# Editing a nanobody against a Lapidilactobacillus DUF1659 protein

The target is a DUF1659 domain-containing protein from Lapidilactobacillus, possibly a single domain of it. The site spans a helix (Gln39 to Gly51), strand residues Leu10 and Arg26 to Ser29, and nearby loops.

Target sequence: MEKKWESTSLAYTLMGDSYPEGKKIRKFSNAAESPTEEQLGRFGDAIAKLGLGDTAMMVELTTKKRMAL

The binder is a 117-residue nanobody, numbered sequentially rather than by an antibody scheme.

Starting sequence: QVQLQESGGGLVQPGGSLRLSCAASGSISSDYYMGWYRQAPGKQREPVAISPSVTNIFYAEPVKGRFTISRDNAQNKVYLQMNSLKPEDTAVYYCWLIDMRTKTLSWGQGTQVTVSS

A model of the two together, with the target as the first chain:
Amino acid sequence: MEKKWESTSLAYTLMGDSYPEGKKIRKFSNAAESPTEEQLGRFGDAIAKLGLGDTAMMVELTTKKRMAL
Amino acid sequence: QVQLQESGGGLVQPGGSLRLSCAASGSISSDYYMGWYRQAPGKQREPVAISPSVTNIFYAEPVKGRFTISRDNAQNKVYLQMNSLKPEDTAVYYCWLIDMRTKTLSWGQGTQVTVSS
């Protein structure tokens, strides 16, 4: 009985002057099981570029695995 | 600078489908991140789908499982297949491109999608 990876979700914290408290959390799904640091960084840069002067400060990964009993 | 032109928007009933297309004026590079974002009236723009490559694709949580982005690099096009549409999907949808070498953002004029019964 092995744990099987089901999904990985990302939550990026973006900092920007346009946000009510200077930050916003954006969530994405369909991430690879084990994204590299480079992939996470480039993705954050892209998301920040889409915002008006945003900076990606942090990413949280949530991994879901299932195991049949 | 790459020029982008969206098409395929319109009025659709809840549960319906639409396919958006985005034509790029130049060759699509492996250094280009492409995708879609949307903006509803009175709301901030939000990412919908991001395609760093043909095979590496991310979706915003609200559209996961309902929308599919694809790229046709040979024809310089990006598509967004939207299924199971909901009223909250009503927005102007923009195709975008970021040249990751220069961090230059390009986007089109947008196409209206309205989901109403």

Every structure and binding effect here comes from computation, not experiment. Each design is compared with the parent sequence, the best one so far. Edits always refer to the binder.

## R101P

Arg101 lies in CDR3, with no contacts to assign because the starting nanobody has no reliable docked position. With proline, the modelled interaction gets stronger. Pro101 makes no consistent target contact, so it may act indirectly by stiffening the loop. This becomes the parent sequence.

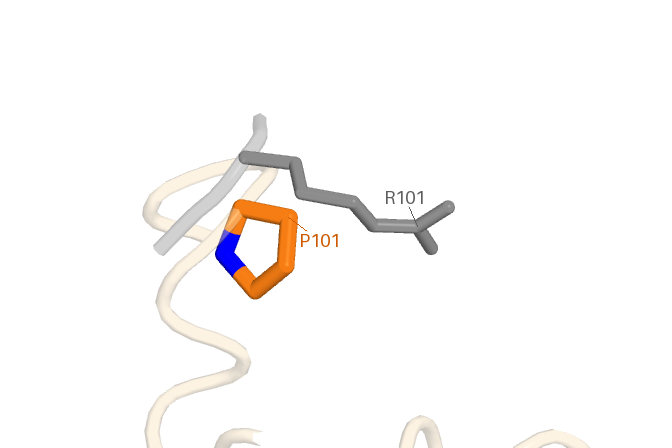
R101P, with the old side chain gray and the new one orange; target residues, blue in these close-ups, are too distant to appear. These views use one predicted model apiece and draw its polar contacts as dashes; some don't hold up in repeat predictions, and the text doesn't count them.

## N56S

Asn56 in CDR2 has no lasting contact with the target. Predicted binding is essentially unchanged with serine, which also stays clear, although binder Pro52 now rests against target Phe43. The edit is not kept.

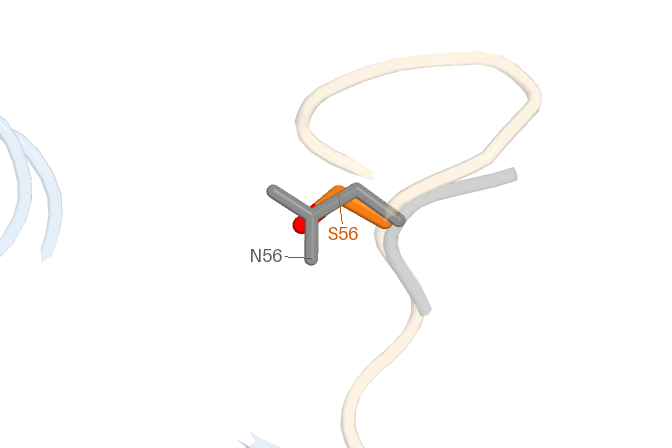
N56S, with no target residue near enough to draw.

## I50W + W96I + M100Q

Ile50 in CDR2 touches target Phe28 and Phe43, while in CDR3, Trp96 meets target Leu50 and Met100 meets target Arg42. This design is far less likely to bind, by the model, and its placement becomes uncertain. Three nonpolar side chains change together, so none can be singled out.

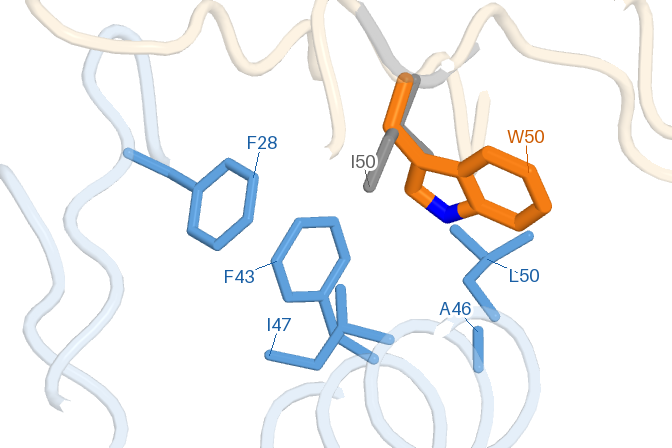
I50W overlaid on the parent's pose, with target Phe28, Phe43, Ala46, Ile47 and Leu50.

## Y33A + F58I + K103L

Tyr33 in CDR1 lies against target Arg42, Phe43 and Ala46, and Phe58 in CDR2 against target Leu10, Phe28, Ala31 and Phe43. Lys103 in CDR3 forms a salt bridge with target Asp45 and a backbone hydrogen bond to target Lys49. The combination is predicted to impair binding, leaving no dependable pose. Leucine cannot form the salt bridge, but that cost is not isolated here.

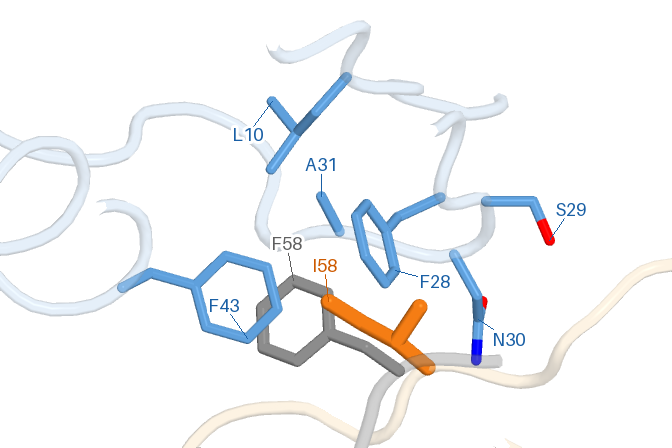
F58I among target Leu10, Phe28, Ser29, Asn30, Ala31 and Phe43.

## D31Q + I50D + Y59T

Asp31 in CDR1 pairs with the charge of target Arg42, and Ile50 contacts target Phe28 and Phe43. Tyr59 in CDR2 shares a backbone hydrogen bond with target Ser29. The modelled interaction gets much weaker, and docking is unresolved. Placing a charge against aromatic rings and losing a salt bridge are both plausible causes.

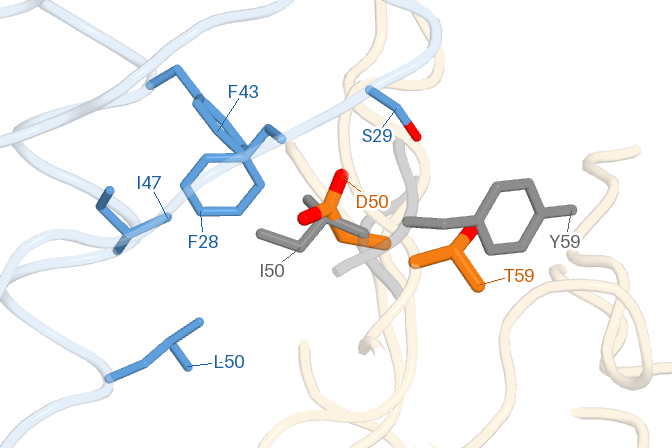
I50D and Y59T near target Phe28, Ser29, Phe43, Ile47 and Leu50.

## D31F

Here Asp31, the salt-bridge partner of target Arg42, changes alone. Phenylalanine makes the nanobody less likely to bind, by the model, with no trustworthy pose. A neutral ring probably cannot replace the attraction between opposite charges.

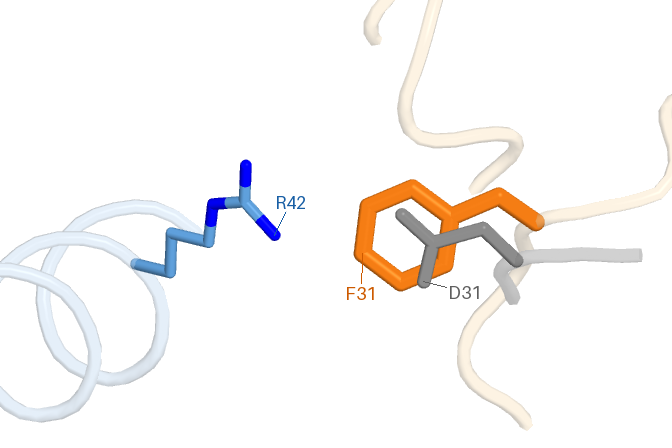
D31F beside target Arg42.

## Y33E

Tyr33 covers target Arg42, Phe43 and Ala46. Glutamate is predicted to impair binding, and the complex no longer settles. Although it could pair with the arginine, its charge may be unwelcome beside the two nonpolar residues.

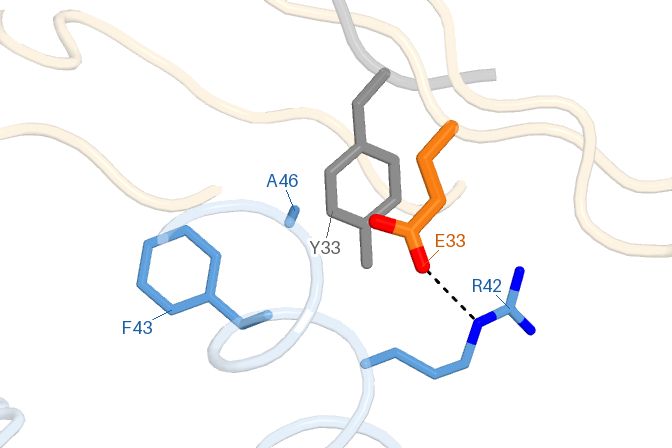
Y33E with target Arg42, Phe43 and Ala46.

## I50N

Ile50 sits against the rings of target Phe28 and Phe43. With asparagine, the modelled interaction gets much weaker and loses its defined pose. The two side chains are similar in size, which suggests that this spot penalizes polarity: a buried amide gives up water without finding new hydrogen-bond partners.

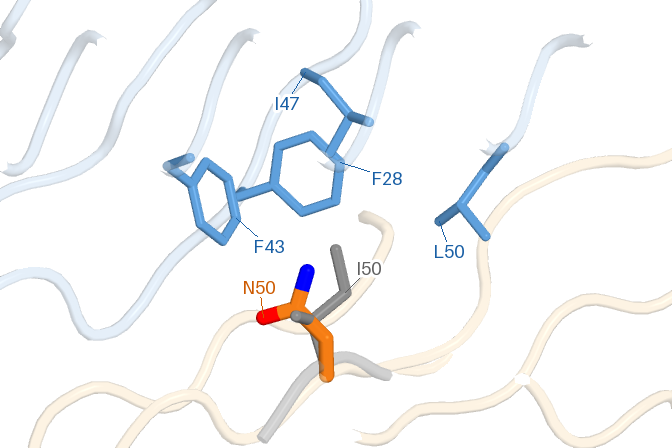
I50N overlaid on the parent's pose, with target Phe28, Phe43, Ile47 and Leu50.

## Y59Q

Tyr59 bonds to target Ser29 backbone to backbone. Glutamine leaves predicted binding about level. The bond survives, as might be expected when it needs no side chain. Binder Glu61 adds a backbone bond to target Lys27, and Pro52 meets target Phe43, but the parent sequence stays.

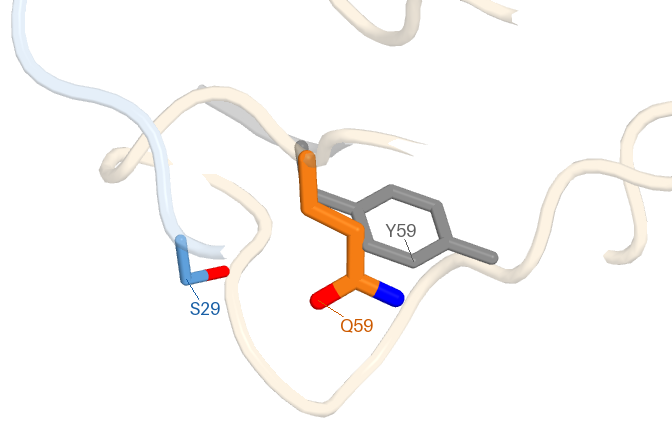
Y59Q next to target Ser29.

## F58I

Phe58 reaches target Leu10, Phe28, Ala31 and Phe43. On its own, isoleucine is predicted to improve binding. Ile58 keeps only the two phenylalanines, while binder Ala60 meets target Phe28, Glu61 bonds to the backbone of target Lys27, and Ile50 loses target Phe28. The smaller side chain may let this stretch sit closer to the target strand. The edit is kept, showing that an unfavorable combination can hide a useful change.

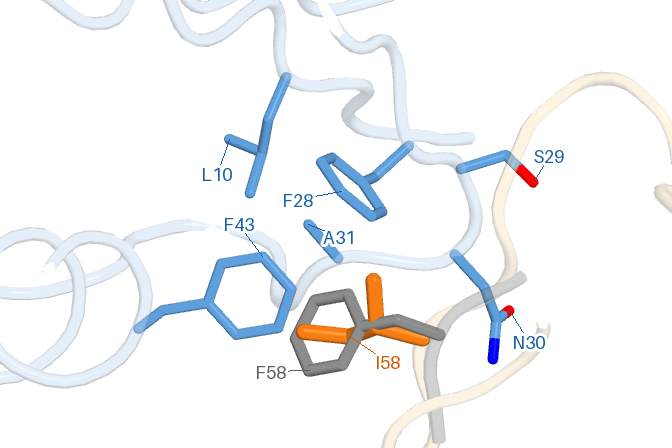
F58I with target Leu10, Phe28, Ser29, Asn30, Ala31 and Phe43.

## P52H

Pro52 in CDR2 only grazes target Phe43. With histidine, the modelled interaction gets weaker. His52 finds no stable partner, and Lys103 loses its salt bridge to target Asp45, though Asn56 reaches target Ala32. The polar ring may be a poor match for the phenylalanine.

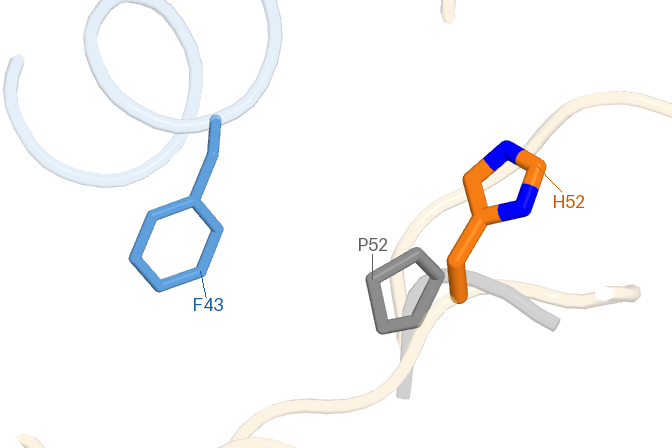
P52H near target Phe43.

## P52L

The same proline, at the fringe of target Phe43, now becomes leucine. The design is more likely to bind, by the model. Leu52 settles against that ring and Ile50 regains target Phe28. Better nonpolar packing seems to outweigh the loss of Tyr33's contact with target Phe43 and of the Lys103 salt bridge. The edit joins the parent sequence.

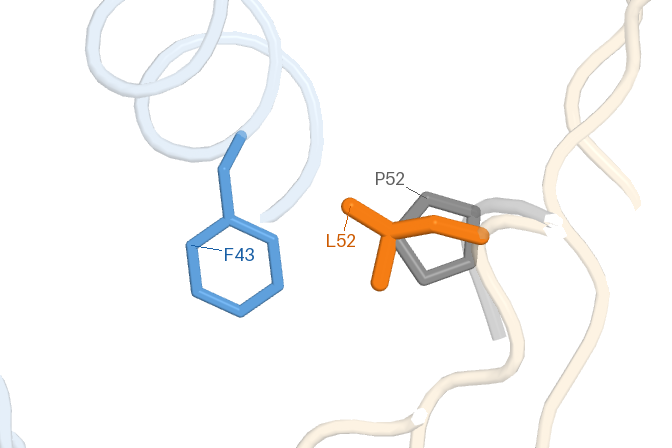
P52L near target Phe43.

## Y33A + N56S + T104V

Tyr33 now hydrogen-bonds to target Arg42 and touches target Ala46, while Asn56 and CDR3's Thr104 have no persistent contacts. Together the edits are predicted to improve binding, and all are carried forward.

Ala33 and Val104 stay off the target, and Ser56 brushes target Gln39 and Phe43. Binder Leu52 gains target Arg42 and Ile58 gains target Leu10 and Ala31, while framework Arg45 loses a backbone bond to target Arg26. Removing the tyrosine may give CDR2 room, but the credit cannot be divided.

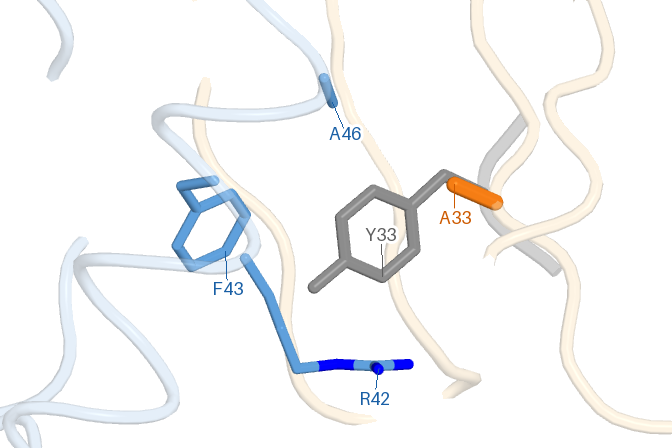
Y33A with target Arg42, Phe43 and Ala46.

## I50T

Ile50 is now surrounded by target Phe28, Phe43, Ile47 and Leu50. Threonine makes binding far less likely, by the model, and no clear pose remains. It is branched like isoleucine but shorter and polar, so it probably underfills this oily pocket and buries a hydroxyl.

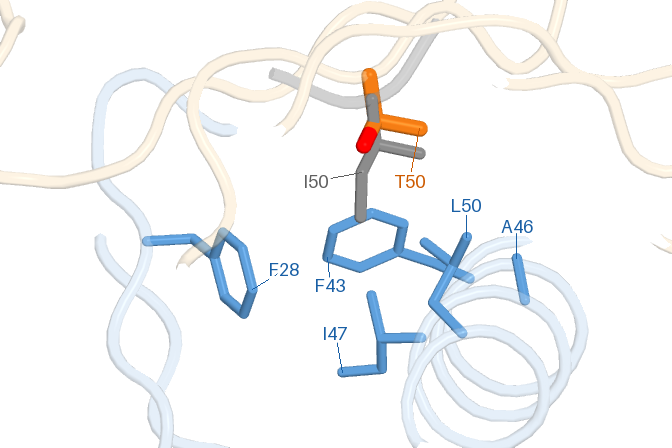
I50T among target Phe28, Phe43, Ala46, Ile47 and Leu50.

## I98N

Ile98 in CDR3 rests on target Ala46 and Lys49. Asparagine is predicted to impair binding severely. Asn98 only skims both residues, and CDR2 loses contacts with target Phe28, Asn30 and Ala31. New contacts, from binder Leu52 to target Gln39 and Trp96 to target Ala46, do not compensate. A nonpolar side chain here likely steadies the wider interface.

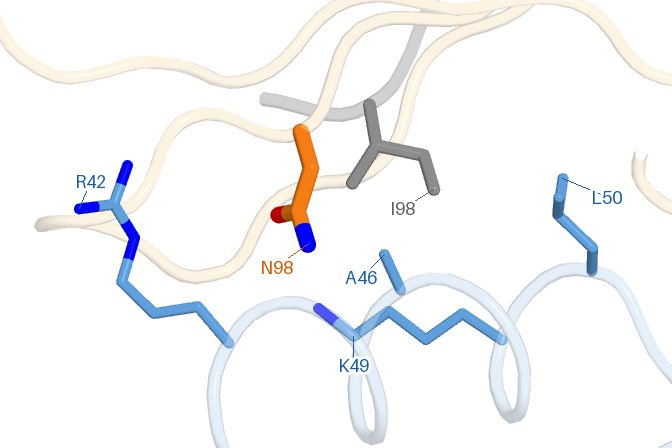
I98N with target Arg42, Ala46, Lys49 and Leu50.

## L52Y + I58L + L105R

Binder Leu52 contacts target Arg42 and Phe43, Ile58 spans target Leu10, Phe28, Ala31 and Phe43, and Leu105 in CDR3 leans on target Lys49. The modelled interaction gets much weaker, with no convincing pose. Crowding by tyrosine, altered branching at 58, or repulsion between arginine and the lysine could each contribute.

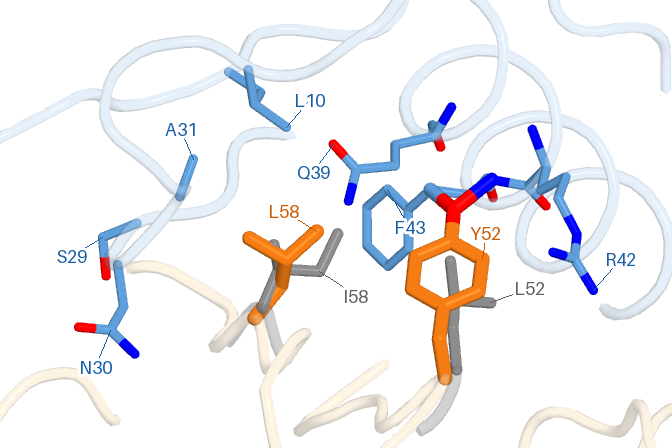
I58L and L52Y with target Leu10, Ser29, Asn30, Ala31, Gln39, Arg42 and Phe43.

## What this target wants from a binder

The best design carries Y33A + P52L + N56S + F58I + R101P + T104V. It has a confidently modelled interface and is predicted to bind far better than the start.

Final sequence: QVQLQESGGGLVQPGGSLRLSCAASGSISSDYAMGWYRQAPGKQREPVAISLSVTSIIYAEPVKGRFTISRDNAQNKVYLQMNSLKPEDTAVYYCWLIDMPTKVLSWGQGTQVTVSS

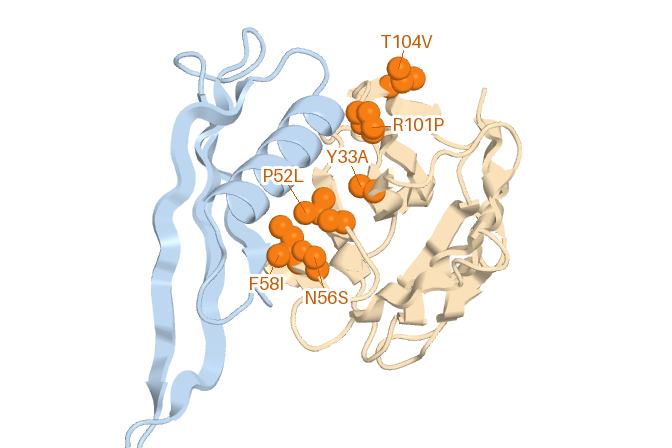
The final complex, with the target pale blue, the binder pale orange and side chains that differ from the start as orange spheres.

The predictions favor aliphatic side chains at binder positions 50, 52 and 58, covering the patch around target Phe28 and Phe43. Along the target helix they favor nonpolar Ile98, flanked by Trp96, Met100 and Leu105, which were never edited singly. Proline suits position 101, apparently without touching the target.

Around this core, the predictions favor an acidic residue at 31 facing target Arg42. Binder Lys103 pairs with target Asp45 in the final model, although one improvement came without that bridge. Binder residues 57, 59 and 61 hold target Asn30, Ser29 and Lys27 through backbone hydrogen bonds, and position 59 tolerates glutamine. Framework Arg45 and Pro47 add contacts around target Leu50.

The changes to avoid, by the model, are polar side chains at 50 or 98 above all, followed by histidine at 52, glutamate at 33 and loss of the charge at 31.